Target, a beta-lactamase-like protein from Enterobacteriaceae: MNPEDVTLVLLTHLHTDHVGWNTVWQDDRWVPLFPNARYLCSAKELSRVKNSERYRALWLDSLLPVIEAGQLETVDVATRPRVGGRIDFIPTPGHSPDHAALVLAAGDDYACFSGDLLHSPLQFAHPQWNSAFCGDPRQAEVSRREMMAWGASHHAQWFTGHFAGPSCGWLEKDKQGDYRWREAGKQAADKGNSDE

Starting nanobody: QVQLVESGGGLVQAGGSLRLSCAASGSILSNAVMGWYRQAPGKQRELVAVITSRRSKNYADSVEGRSTISSDNAKNTVYLQLSSLKPEDTAVYYCNAREPIGGRRGDYDDYWGQGTQVTVSS

Co-folded model of the target and the binder:
């Protein structure tokens, strides 16, 4: 897949480690990495970043070139907008004020792109634990618990950004009501006991 | 060496207007982002407006609708027109030029003027 083939870039939030792929250094300036793509992000996140001196460098090198190319669009995450016909922005505030998860629906199958809703599989067992970079830890826990309940009930496949091991898997609720993470690539069960 | 010299500040009544100018000397870069920042007493310096060499503009929310940034590339000069001025706009206004360095994120050459005082009387 060439960069020119990408038509959508969807941003869960605007932190350095999540927007660095927006742009590339070319001809002594930053330009969009994906020249034919629409880039979509939260309107509230963008306003916060553009008005903040703390985030000025990130705005200048990772957002402004996309804005200047006419490729950046904003959404109101609270309305759960659907883009590309089948991907929804879902409000998951806490890590950042207007953080969003992305949910792809394909028939009865769901994928959840969690962004920084979680940073470790341990947080499925301990949803009250937050990273040091979490802006509102209490709100982040609420968002995390809500998405976990949704993901387990819909058997969604999770795609995570920061897990040390495989960043893909499923969340299952056991008989005690506790959540268990099942990594992708462990789906093929050993059939030695005729469990089928 | 790049030097930035602001002018156009002064005392103005609330509701009035001012045009600030920033003249750049030396070899200002064709890919620099030029801008205006301000600092009121006891506050941190904050963005007012920026303009790129391709004339893309961004304004802080506090001045949007009341300000216009523009450039005259032939004169190496950037302007900030402020209107409907409020006492809260009282600050030293600084011209800034930022140029990205060598493809490294967060790495900019950063040039500042000495500032021009704007005082808005109530």
């Amino acid at each position: 897949m060439n960069p020119e083939d990408v038509t959508l870039v969807l941003l869960t939030h605007l932190h350095t480690d999540h927007v660095g792929w927006n742009t590339v250094w070319q001809d002594d300036r930053w330009v969009p990495l994906f020249p034919n793509a629409r880039y979509l992000c939260s309107a509230k996140e963008l306003s916060r970043v553009k008005n903040s001196e703390r985030y000025r460098a990130l705005w200048l090198d990772s957002l402004l070139p996309v804005i200047e190319a006419g490729q950046l669009e904003t959404v109101d995450v609270a309305t759960r907008p659907r883009v590309g016909g089948r991907i929804d922005f879902i409000p998951t505030p806490g890590h950042s004020p207007d953080h969003a998860a992305l949910v792809l629906a394909a028939g009865d199958d769901y994928a959840c792109f969690s962004g920084d809703l979680l940073h470790s599989p341990l947080q499925f067992a301990h949803p009250q634990w937050n990273s040091a970079f979490c802006g509102d830890p209490r709100q982040a826990e609420v968002s995390r618990r809500e998405m976990m309940a949704w993901g387990a009930s819909h058997h969604a496949q999770w795609f995570t950004g920061h897990f040390a091991g495989p960043s893909c898997g499923w969340l299952e609720k056991d008989k005690q009501g506790d959540y268990r993470w099942r990594e992708a690539g462990k789906q093929a069960a050993d059939k030695g006991n005729s469990d089928e | 060496q790049v030097q930035l010299v602001e002018s156009g500040g002064g005392l103005v009544q609330a509701g009035g207007s001012l045009r600030l100018s920033c003249a750049a000397s030396g070899s200002i870069l064709s890919n620099a982002v030029m801008g205006w920042y301000r600092q009121a007493p006891g506050k941190q310096r904050e963005l007012v407006a920026v303009i790129t060499s391709r004339r893309s503009k961004n304004y802080a929310d506090s001045v949007e609708g009341r300000s216009t940034i523009s450039s005259d590339n032939a004169k190496n000069t950037v302007y900030l027109q402020l209107s409907s001025l409020k006492p809260e706009d009282t600050a030293v206004y600084y011209c800034n030029a930022r140029e990205p360095i060598g493809g490294r994120r967060g790495d900019y050459d950063d040039y500042w003027g000495q500032g021009t005082q704007v005082t808005v009387s109530s």

The site was largely helical, taking in target K50, R56, A57, W59, L60, D61, L64 and E68, with E53 on a loop and T23, W25, R29 and W30 on strands. The structures and the changes in binding were all predicted, and none was measured. Numbering is sequential along each chain rather than by an antibody scheme. Mutations are always the binder's, and their contact partners the target's.

The first candidate, R54->F, P100->I and Y108->E, was predicted to bind worse than the start. It could not be placed reliably, so only the old contacts offered clues. P100 in CDR3 had rested on W25, and Y108 had covered A57 and L60, a nonpolar surface probably ill suited to glutamate.

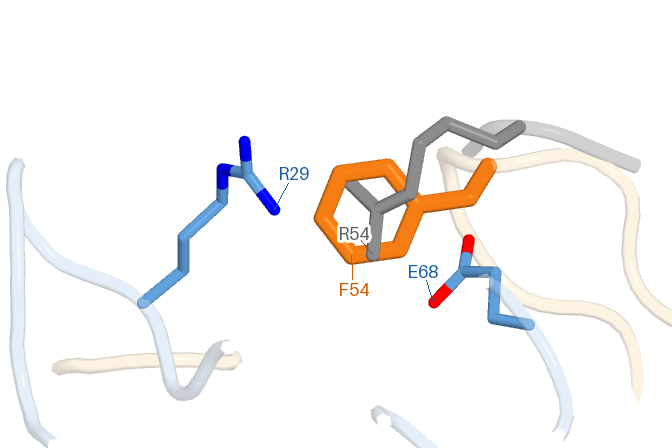
R54->F laid onto the starting pose near target R29 and E68, with the old side chain gray, the new one orange and target residues blue. These views use one predicted model apiece and draw its polar contacts as dashes; some don't hold up in repeat predictions, and the text doesn't count them.

R98->P, P100->T and R104->F, all in CDR3, were also expected to reduce affinity. Again the pose was uncertain. The mutations removed R98's salt bridge to E53, and relocating a proline may have reshaped the loop. R104 had only grazed W30.

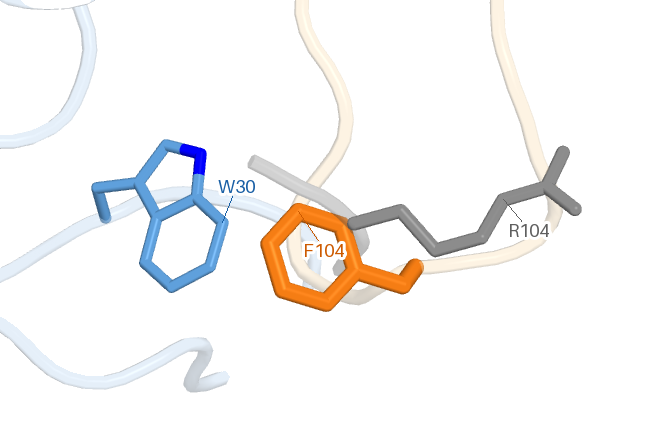
R104->F overlaid on the starting pose beside target W30.

With S56->T, K57->T and R98->Y, predicted binding was greatly improved, and this candidate became the running best. R98 had paired with E53 but sat close to the positive R56, whereas tyrosine lay against R56, A57 and L60. Binder R45 took over the bridge to E53, and binder D110 and N96 engaged R56, although framework L47 and CDR2 V50 lost contacts. In CDR2, T56 added a hydrogen bond to E68, while T57 made no lasting contact. Relief of repulsion plausibly helped, but no mutation was tested alone.

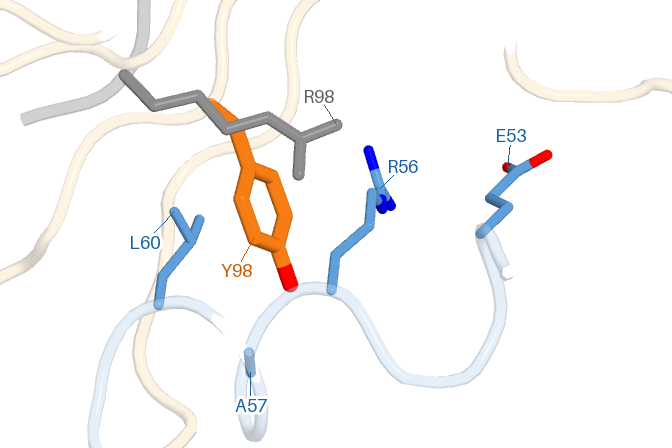
R98->Y among target E53, R56, A57 and L60.

Predicted binding was essentially unchanged by V33->I, R54->E and N58->F. I33 in CDR1 reached L64 as well as L60, and E54 turned a like-charge encounter with R29 into a salt bridge. F58 found L64 and I67 but gave up the asparagine's contact with W59 and its hydrogen bond to the K50 backbone. Gains and losses may have cancelled, and none of these mutations was kept.

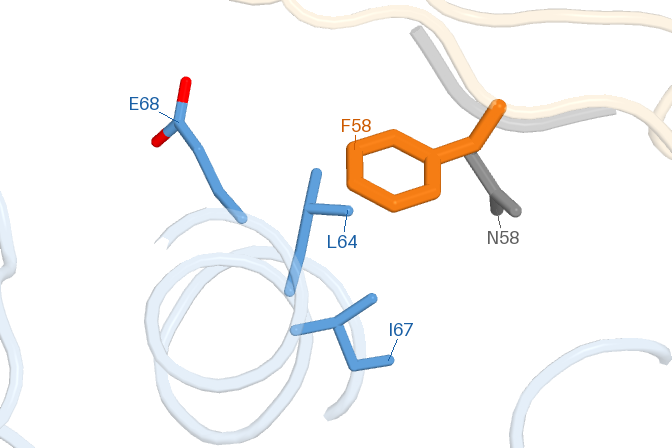
N58->F with target L64, I67 and E68, the old binder laid onto the new pose.

N58->Q, Y98->S and P100->E were predicted to weaken binding sharply. No dependable pose emerged. Serine could hardly have covered the surface that Y98 did, and glutamate put a charge where proline had met the ring of W25.

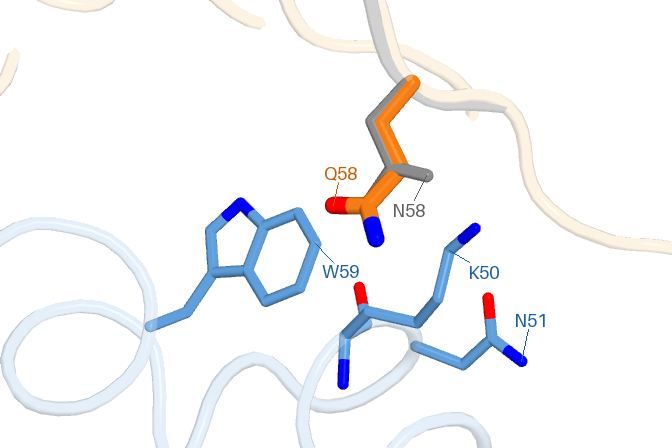
N58->Q superposed on the earlier pose near target K50, N51 and W59.

The candidate carrying V33->Y, R54->G and G103->A was predicted to bind about as well as the running best, which stayed in place. Y33 spanned L60 and L64, A103 leaned on W25, and the backbone of G54 hydrogen-bonded to E68. Binder T56 lost its own bond to E68, perhaps offsetting these additions.

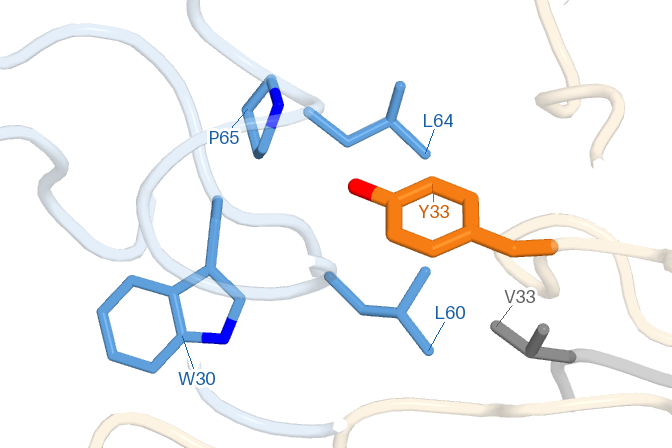
V33->Y beside target W30, L60, L64 and P65.

R54->S, N58->W and R105->V were predicted to diminish binding. From CDR3, R105 had hydrogen-bonded to G20, T23, S62 and the backbone of target D61. Valine still touched W30 and target D61 but could make none of those bonds, a likely cost. W58 lay against K50 and W59, and S54 replaced binder T56 in bonding to E68.

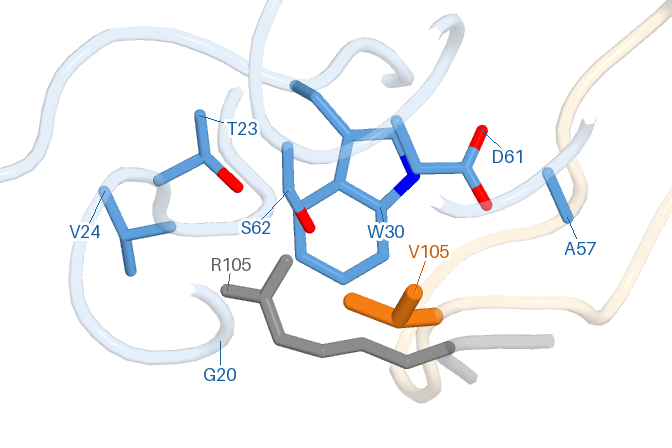
R105->V among target G20, T23, W30, D61 and S62.

The combination of P100->V, G102->S and Y108->S was predicted to bind far worse. Its position on the target was unresolved. Serine removed the ring that had covered A57 and L60, and replacing both a proline and a glycine may have altered the path of CDR3 past W25.

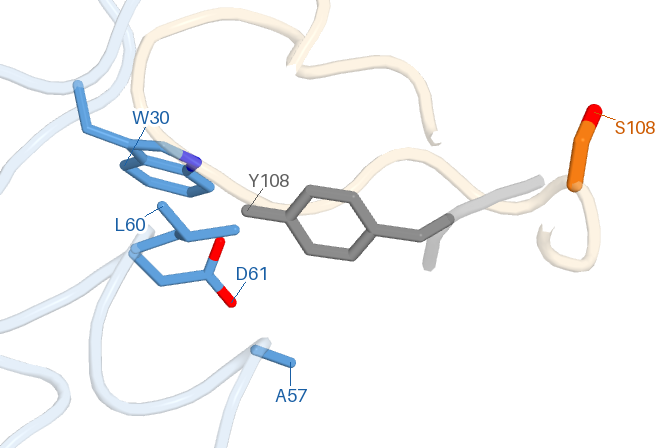
Y108->S laid onto the earlier pose near target W30, A57, L60 and D61.

N31->K, V33->I and R105->H were expected to enhance affinity, and all were carried into the new running best. H105 nestled against G20, W30 and target D61 and kept a hydrogen bond to T23, so arginine's full network was evidently dispensable. I33 again extended to L64, while K31 in CDR1 had no steady partner. Since I33 had also appeared in a neutral candidate, the credit could not be assigned.

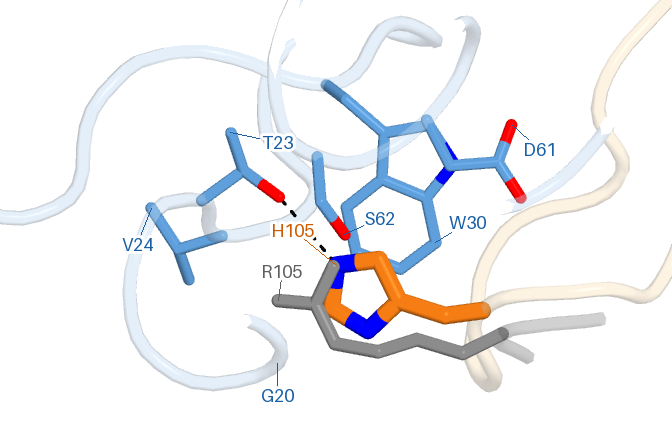
R105->H among target G20, T23, W30, D61 and S62.

Predicted binding was reduced by T52->E, R54->I and R104->K. T52 in CDR2 had touched L64 and hydrogen-bonded to E68, where a glutamate would probably be repelled. The pose shifted, and E52 met W59 and L60 instead. I54 lost the arginine's contacts, K104 remained peripheral, and binder I33 slipped off L64.

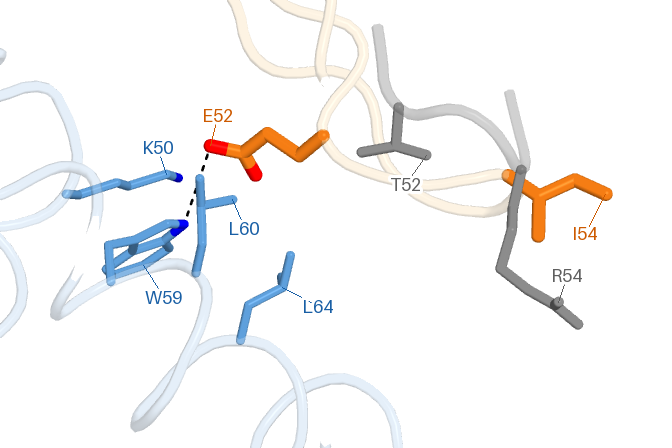
T52->E and R54->I with target K50, W59, L60 and L64, the old binder laid onto the new pose.

G102->S, R104->H and G106->D were predicted to diminish binding severely. The backbone of G106 had hydrogen-bonded to target D61, so aspartate may have brought both crowding and repulsion. In the shifted pose none of the new residues held a contact, binder H105 left G20 and T23, and binder R45 parted from E53.

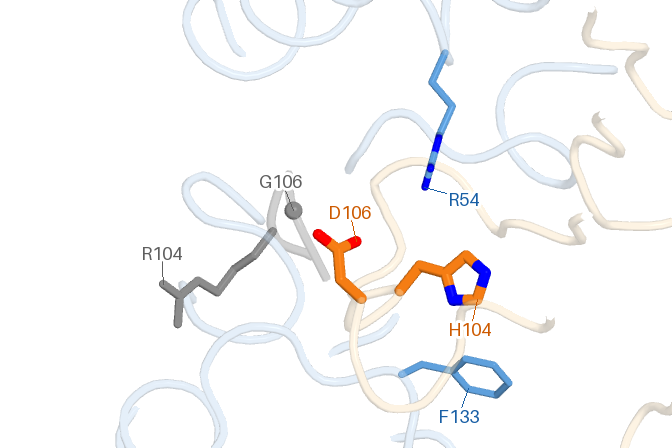
G106->D and R104->H with target R54 and F133, the old binder laid onto the new pose.

Y59->Q, G103->K and D110->S were expected to reduce affinity greatly. Q59 in CDR2 preserved the backbone hydrogen bond to K50, and K103 lay along W25. S110, however, lost the salt bridge from CDR3 to R56. That seemed the likeliest cause, and a new hydrogen bond from binder Y37 to R56 apparently did not compensate.

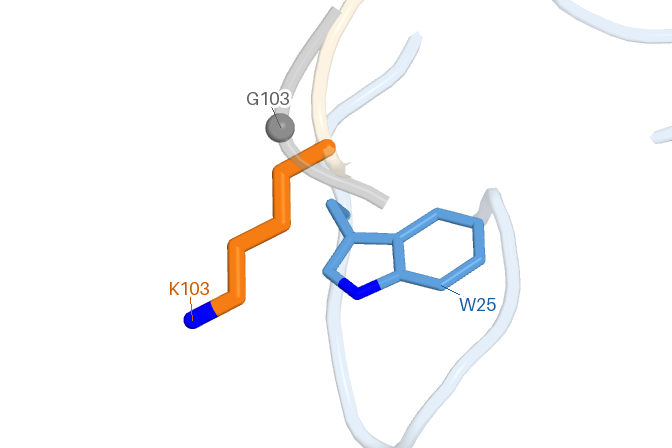
G103->K beside target W25.

R54->A, Y108->E and D110->N were predicted to weaken binding. A54 only brushed E68, and E108 scarcely reached A57. N110 kept a hydrogen bond to R56 without the charge pairing, which may explain why the loss was milder than in the serine candidate.

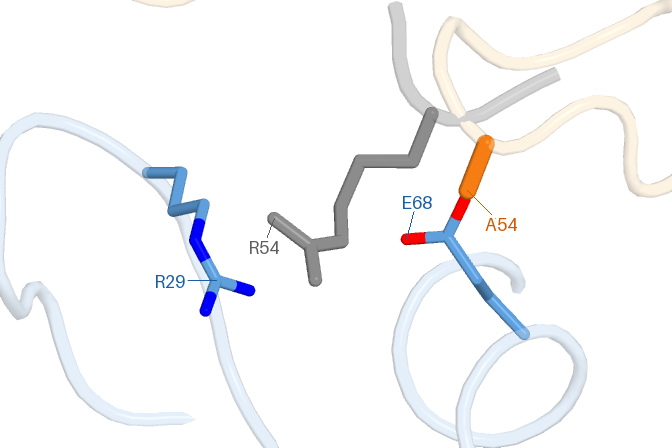
R54->A near target R29 and E68.

With R54->N, G103->Y and D110->Y, the nanobody was predicted to bind much worse. Y103 rested on W25, but Y110 found no steady partner in place of R56, and N54 just skimmed R29. Binder I33 and T52 also lost L64, and T52 its bond to E68, so the damage extended beyond CDR3.

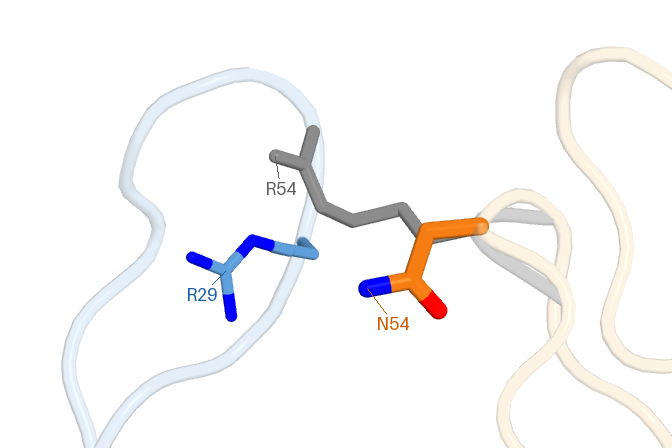
R54->N near target R29, the old binder laid onto the new pose.

Predicted binding was strongly reduced by R54->H, N58->R and D110->W. No trustworthy pose was found. Tryptophan could not replace the charge pairing with R56, and arginine put a positive charge where N58 had hydrogen-bonded to the positive K50.

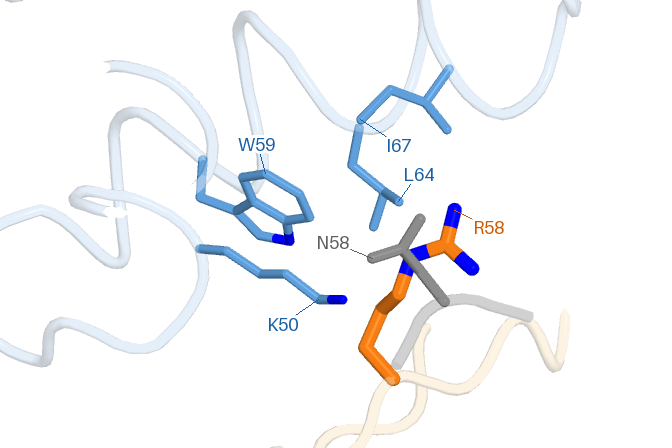
N58->R overlaid on the earlier pose near target K50, W59, L64 and I67.

The best design overall carried N31->K, V33->I, S56->T, K57->T, R98->Y and R105->H. It was predicted to bind far better than the start, with moderate confidence in its interface.

Final sequence: QVQLVESGGGLVQAGGSLRLSCAASGSILSKAIMGWYRQAPGKQRELVAVITSRRTTNYADSVEGRSTISSDNAKNTVYLQLSSLKPEDTAVYYCNAYEPIGGRHGDYDDYWGQGTQVTVSS

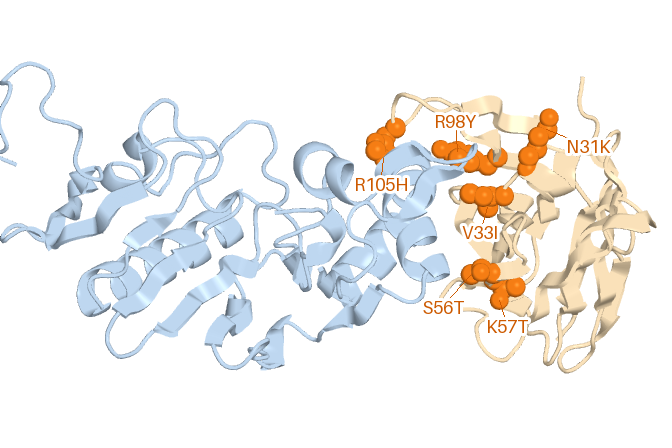
The whole final complex, with the target pale blue, the binder pale orange and the mutated side chains as orange spheres.

Because mutations always came in groups, the preferences at single positions remained inferences. The predictions favored nonpolar cover for target A57, L60 and L64, from tyrosines at binder 98 and 108 and isoleucine at 33. They also favored complementary charges, with binder D110 against target R56 and binder R45 against target E53. In CDR2, binder T52 suited target E68, and N58 suited target K50 and W59. In CDR3, the favored residues were proline at 100 against target W25, histidine at 105 beside target T23 and W30, and glycine at 106 beside target D61.

Every candidate that replaced binder P100, Y108 or D110 was predicted to bind worse, and those lacking P100 never had a reliable pose. The predictions also argued against acids at binder 52 and 106, near the target's own acids, and against arginine at 98. Binder R54 looked like an obvious flaw beside target R29, yet no candidate that replaced it improved predicted binding.